Client: The iron-sulfur cluster assembly protein CyaY presents a hydrophobic, largely helical patch bordered by acidic side chains. How can a nanobody cover the greasy part while accommodating the charges?

The target: MNDSEFHLLADGLMQALEEALDACQSDADIDCETNGGVMTLSFENGSKIVINRQEPLHQIWLATRAGGYHFDYRNGQWRCSRSGVPLPQVLNEACSAQAGIPVTLDL

The starting nanobody: EVQLVESGGGLVQPGGSLRLSCAASGFLIVILGFIGWVRRAPGKGEELVARIHLVFGSTSYADSVKGRFTISADISKNTAYLQMNSLRVEDTAVYYCARFRLSPGGGGLVPDYWGQGTLVTVSS

A model of the two together, with the target as the first chain:
Amino acid sequence: MNDSEFHLLADGLMQALEEALDACQSDADIDCETNGGVMTLSFENGSKIVINRQEPLHQIWLATRAGGYHFDYRNGQWRCSRSGVPLPQVLNEACSAQAGIPVTLDL
Amino acid sequence: EVQLVESGGGLVQPGGSLRLSCAASGFLIVILGFIGWVRRAPGKGEELVARIHLVFGSTSYADSVKGRFTISADISKNTAYLQMNSLRVEDTAVYYCARFRLSPGGGGLVPDYWGQGTLVTVSS
């Protein structure tokens, strides 16, 4: 994957996350802010999830209360470089844990 | 300015296979995520056969085609594919490629761009 392909995929990811948050039917109160290519989800209990791109590594990084995750794009999916778990699964689990109620983003 | 062009339809015997292609133009499809196949048979409504999220790679299928059809994509070619195996007479339909958005506040996938359709006929 070259830098241009990463930029396209990462832009698409950020936009897809914003759309999924806007479409989410959960009762959770999640505030989404994007500044300088960094997306921050803020939860009512004061915790946060931070999503940012790491351009030189061609990775998406996710910082949650449960830990940090690095995602590579492979075989059409963003997968955790350590565990192989898809990004949507990690994000939905983290959102649910930090909201205290079920959250399912349609990704 | 988004254009979807389907190809790969035709006549095939029961038990046969076809591969449909949907070539897309426009930056928005990659960013906005969902592309899928809708089929319409004479005298029947529309059925969402398969969809894929181009950003995340997640897929979903109608029960009528699970295990027989596989949707995939090649992002570098901006093209989605529907591999149709073990075809049956009831699969006969015009197959449309569509791009979908999520409806704000819930309500599911809403199609916003359509191709012209490609005819698949499964017959002896």

Consultant: Initially, the binder's CDR2 loop lays Val55 and Phe56 on the patch, while CDR3 forms backbone hydrogen bonds with target Asp22 and Ala23. Numbering is sequential along each chain, not by an antibody scheme. All structures and outcomes here are computed, and only experiments could confirm them.

Client: In CDR2, Ser58 hydrogen-bonds to the backbone of target Leu107. What does serine 58 to threonine do?

Consultant: It is predicted to stabilize the complex and becomes the running best. Threonine keeps the bond and also rests against that leucine, probably through its extra methyl group.

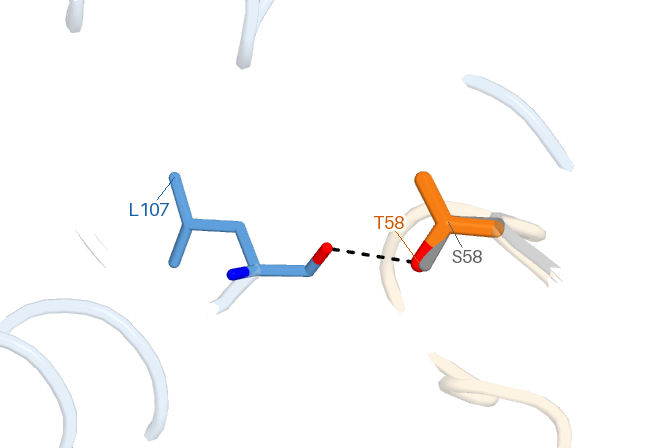
Serine 58 to threonine beside target Leu107, with the old side chain gray, the new orange and the target blue. In every panel, a dashed line is a polar contact in that particular model; the text follows the consensus of the predictions, so the two can differ.

Client: And leucine 32 to proline in CDR1? The leucine has no lasting target contact.

Consultant: Computed binding holds level, so the swap is not kept. Proline meets target Gln15 and Ala16, but binder Phe34 loses its packing against target Asp106, perhaps cancelling the gain.

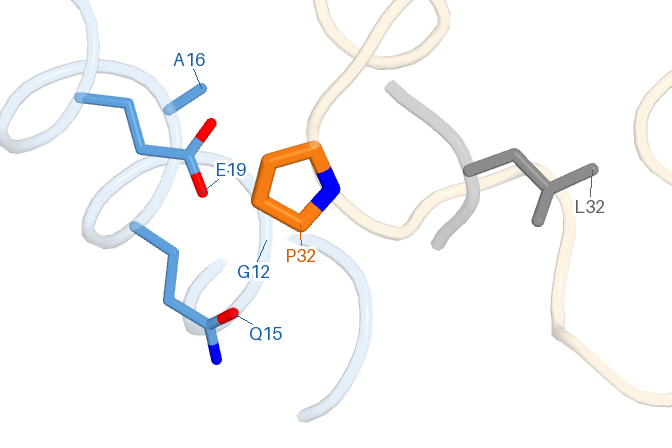
Leucine 32 to proline near target Gln15 and Ala16, with the old binder overlaid on the new pose.

Client: What about threonine 58 to arginine with proline 104 to valine? Thr58 holds target Leu107, while Pro104 in CDR3 grazes target Asp22 and Ala23.

Consultant: The variant underperforms badly in silico, with no reliable placement on the target. Losing threonine's compact fit is a plausible cause, but the two swaps cannot be separated.

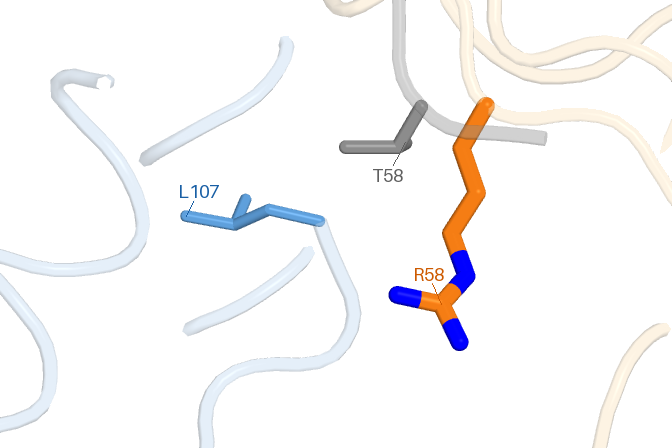
Threonine 58 to arginine beside target Leu107.

Client: Take histidine 53 to asparagine with glycine 106 to threonine. His53 in CDR2 leans on target Leu107, and Gly106 in CDR3 bonds backbone to backbone with target Ala23.

Consultant: Computed binding goes down. Asn53 still touches the leucine, Thr106 makes a backbone hydrogen bond with target Gln25, and binder Gly107 takes over the bond to Ala23. Asparagine may replace the ring poorly, though neither swap is isolated.

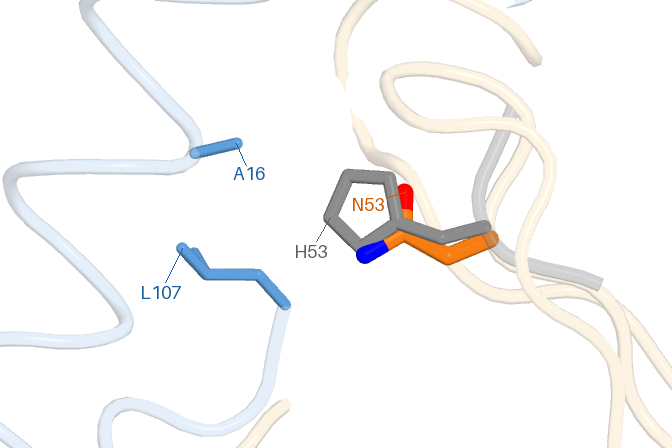
Histidine 53 to asparagine near target Ala16 and Leu107.

Client: Suppose leucine 32 to proline accompanies glycine 106 to threonine, replacing the idle leucine and the glycine bonded to target Ala23?

Consultant: This variant outperforms the running best in silico, and both swaps carry forward. Pro32 contacts target Gly12, Gln15 and Ala16. Thr106 only brushes the target, while binder Gly107 bonds to Ala23. Since proline alone is neutral, the benefit may come from threonine or from the pairing.

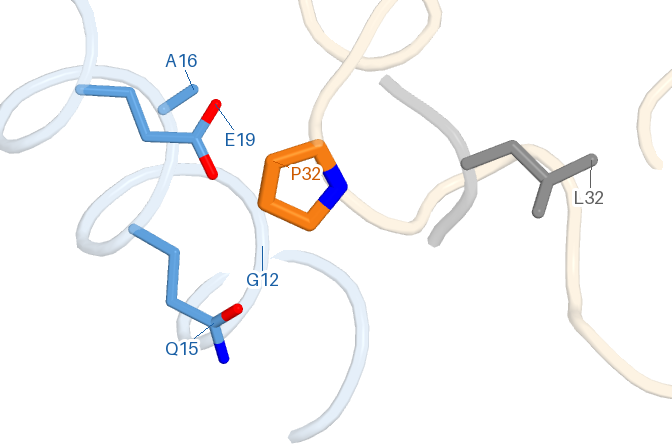
Leucine 32 to proline near target Gly12, Gln15 and Ala16, with the old binder overlaid on the new pose.

Client: How does histidine 53 to isoleucine fare, where the ring meets target Leu107?

Consultant: It is predicted to destabilize the complex severely, and no dependable bound arrangement emerges. Hydrophobicity alone seems insufficient, as a branched chain offers neither histidine's flat shape nor its polar nitrogens.

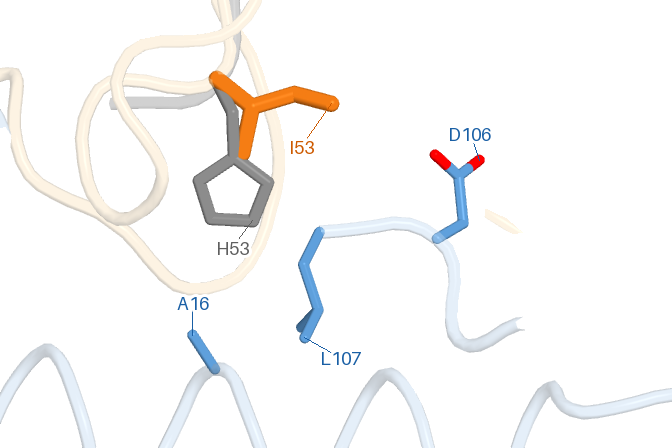
Histidine 53 to isoleucine, overlaid on the earlier pose near target Ala16, Asp106 and Leu107.

Client: In CDR3, Arg101 forms a salt bridge with target Glu19. What about arginine 101 to tyrosine?

Consultant: That is expected to hurt. Tyrosine finds no steady partner, and although binder Phe56 gains contact with target Ala16, the lost charge pair probably matters more.

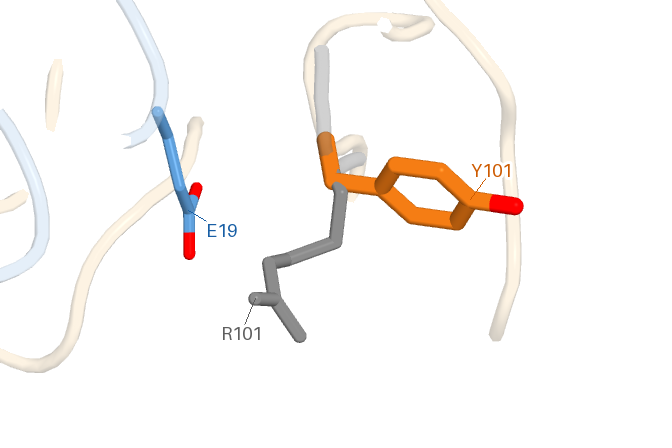
Arginine 101 to tyrosine beside target Glu19.

Client: And valine 55 to glutamate? The valine sits against target Gly12, Leu13 and Ala16.

Consultant: Computed binding drops sharply, leaving no credible bound structure. The likely problem is burying a carboxylate against a nonpolar helix face, with nothing to replace the water it sheds.

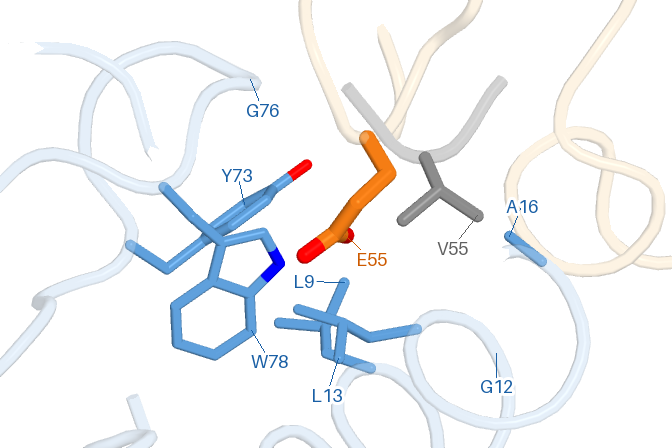
Valine 55 to glutamate, overlaid on the earlier pose near target Gly12, Leu13 and Ala16.

Client: Binder Thr106 skims target Ala23 and Gln25. What happens with threonine 106 to asparagine?

Consultant: The prediction is about the same, so threonine stays. Asn106 makes a backbone hydrogen bond with Gln25, suggesting that either small polar residue suits this edge.

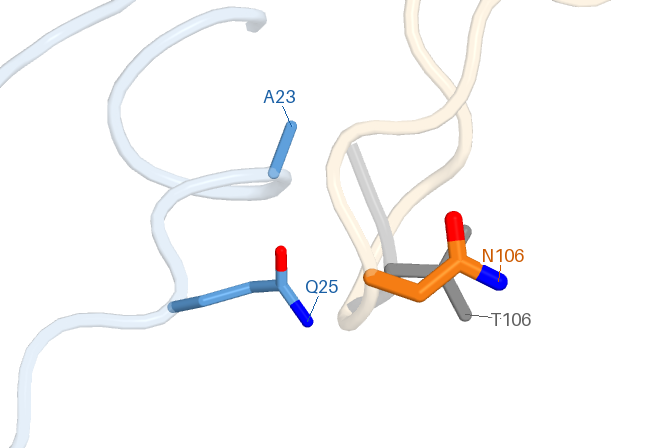
Threonine 106 to asparagine near target Ala23 and Gln25.

Client: What of phenylalanine 34 to proline in CDR1? The ring now hardly reaches target Asp106.

Consultant: It is expected to hurt greatly, and the binder's position becomes uncertain. So faint a contact cannot explain that. Perhaps the ring supports the binder's own loops, or proline distorts the backbone.

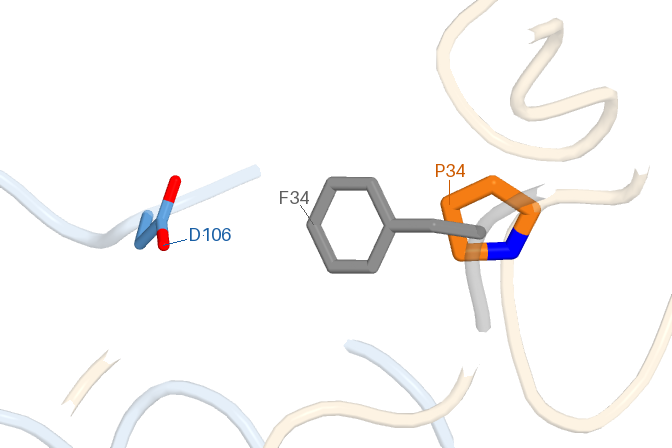
Phenylalanine 34 to proline beside target Asp106.

Client: Back in CDR2, His53 rests on target Leu107. What does histidine 53 to tyrosine do?

Consultant: The variant underperforms by a wide margin in silico and has no convincing placement. A flat ring is apparently not enough, and tyrosine may be too large. Together with the asparagine and isoleucine variants, this suggests that the spot suits histidine's particular size and polarity.

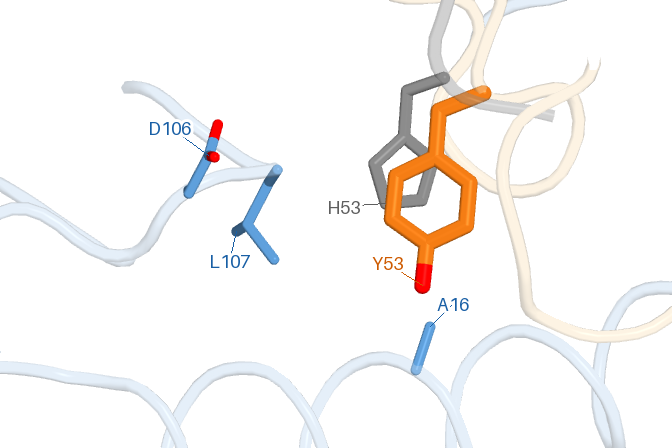
Histidine 53 to tyrosine, overlaid on the earlier pose near target Ala16, Asp106 and Leu107.

Client: In CDR1, Ile31 makes no consistent target contact. How about isoleucine 31 to glycine?

Consultant: Computed binding goes up substantially, making this the running best. Gly31 merely grazes target Gly12, but binder Arg101 and Leu102 gain packing against target Glu19. Removing bulk or freeing the backbone may let the loops settle closer.

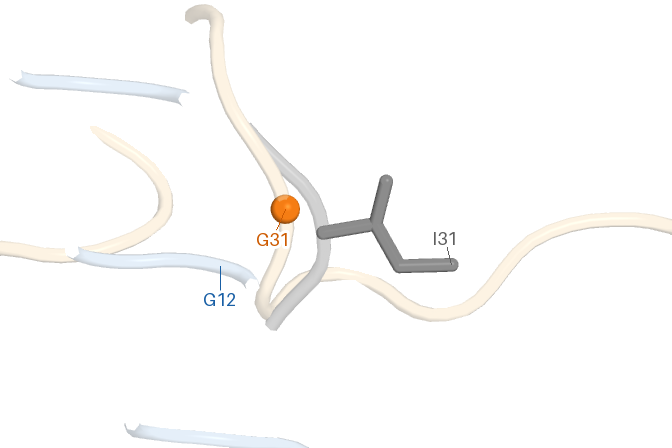
Isoleucine 31 to glycine beside target Gly12.

Client: Gly105 in CDR3 shares a backbone hydrogen bond with target Asp22. What about glycine 105 to glutamate?

Consultant: It is expected neither to help nor to hurt, so glycine stays. Glu105 only skims target Gln25. Binder Gly107 loses its bond to target Ala23, while binder Gly33 gains one to target Glu19, which may offset the losses.

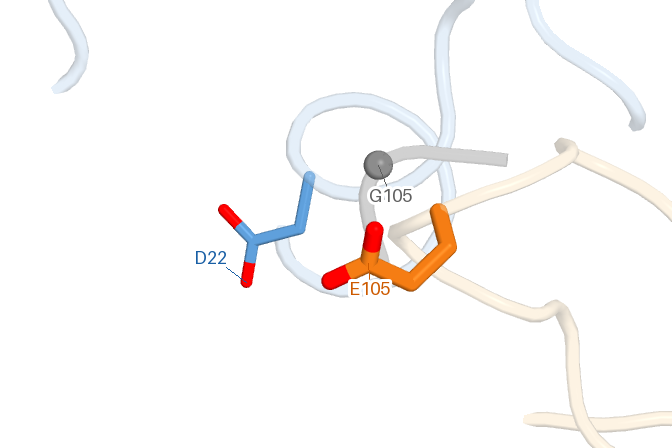
Glycine 105 to glutamate beside target Asp22.

Client: And proline 104 to lysine next door? The proline lightly touches target Asp22 and Ala23.

Consultant: Computed binding is essentially unchanged, and proline remains. Lysine lies against Asp22 without forming a salt bridge, and binder Pro32 gains contact with target Glu19. Simply placing opposite charges near each other seems to add little here.

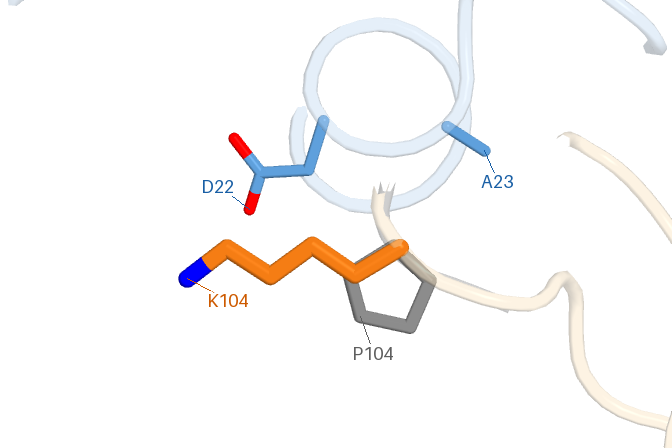
Proline 104 to lysine near target Asp22 and Ala23.

Client: Gly57 in CDR2 just reaches target Gly76 and Gln77. How does glycine 57 to tyrosine fare?

Consultant: It is predicted to destabilize the complex markedly. Tyrosine packs against Gln77, but binder Phe56 loses target Trp78 and Leu87 while gaining Ala16, and framework Ile75 loses target Tyr73. The added bulk, or the loss of glycine's flexibility, probably shifts Phe56 from its seat.

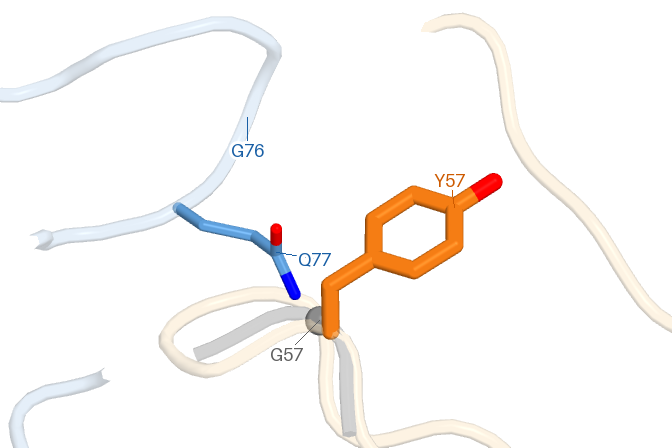
Glycine 57 to tyrosine near target Gly76 and Gln77.

Client: Consider valine 30 to tryptophan with valine 55 to tyrosine. Val30 in CDR1 touches target Leu9, and Val55 covers target Gly12, Leu13 and Ala16.

Consultant: Computed binding goes down steeply. Trp30 meets target Leu8, Asp11 and Gln15, while Tyr55 keeps Gly12 and Leu13 and adds a backbone hydrogen bond with target Trp78. Binder Gly57 also bonds to target Gly76. However, binder Pro32 loses Gln15 and Ala16, and binder Phe56 loses Trp78. The large rings may displace their neighbours, though neither swap can be blamed alone.

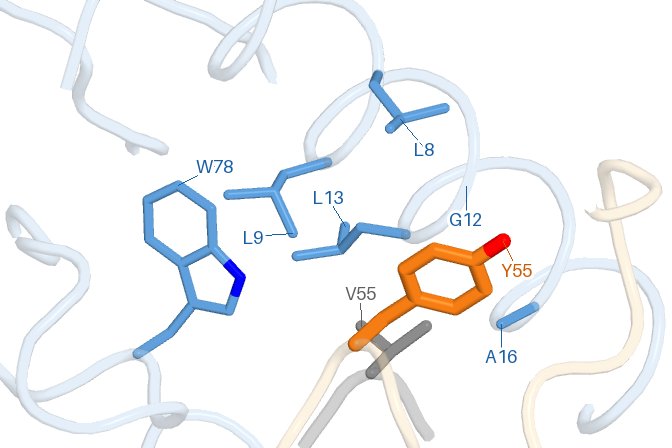
Valine 55 to tyrosine near target Gly12, Leu13, Ala16 and Trp78.

Client: Which variant is best overall?

Consultant: The one combining serine 58 to threonine, leucine 32 to proline, glycine 106 to threonine and isoleucine 31 to glycine. It far outperforms the start in silico, and its interface is predicted with confidence.

Its sequence: EVQLVESGGGLVQPGGSLRLSCAASGFLIVGPGFIGWVRRAPGKGEELVARIHLVFGTTSYADSVKGRFTISADISKNTAYLQMNSLRVEDTAVYYCARFRLSPGTGGLVPDYWGQGTLVTVSS

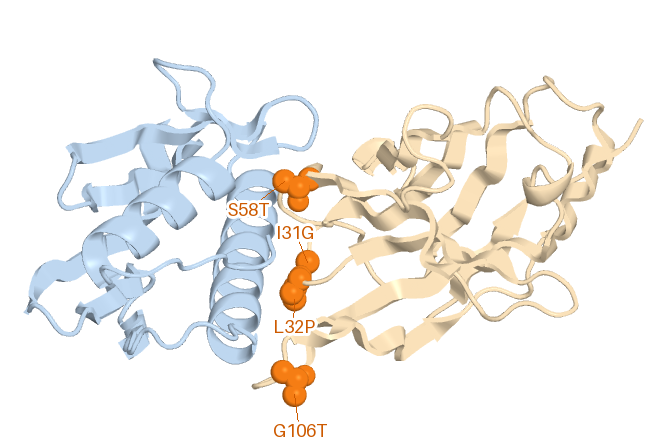
The final complex, with the target pale blue, the binder pale orange and the side chains that differ from the start as orange spheres.

Client: So what does this target want from a binder?

Consultant: The predictions favor a snug hydrophobic center in CDR2. Compact Val55 covers target Gly12, Leu13 and Ala16, while aromatic Phe56 sits among target Leu13, Leu17, Trp78 and Leu87, with glycine beside it at 57. His53 and Thr58 hold target Leu107.

At the acidic border, they favor arginines that form salt bridges, binder Arg101 with target Glu19 and binder Arg51 with target Asp106. Binder Leu102 covers target Ala20 and Ala23, and CDR3 adds backbone hydrogen bonds along the rim, where positions 104 to 106 tolerate some variety. In CDR1, they favor glycine at 31 and phenylalanine at 34, with proline at 32 alongside a small polar residue at 106.

They disfavor a negative charge at 55, replacing His53, giving up the Arg101 salt bridge, proline at 34, and large rings at 57 or at 30 and 55 together.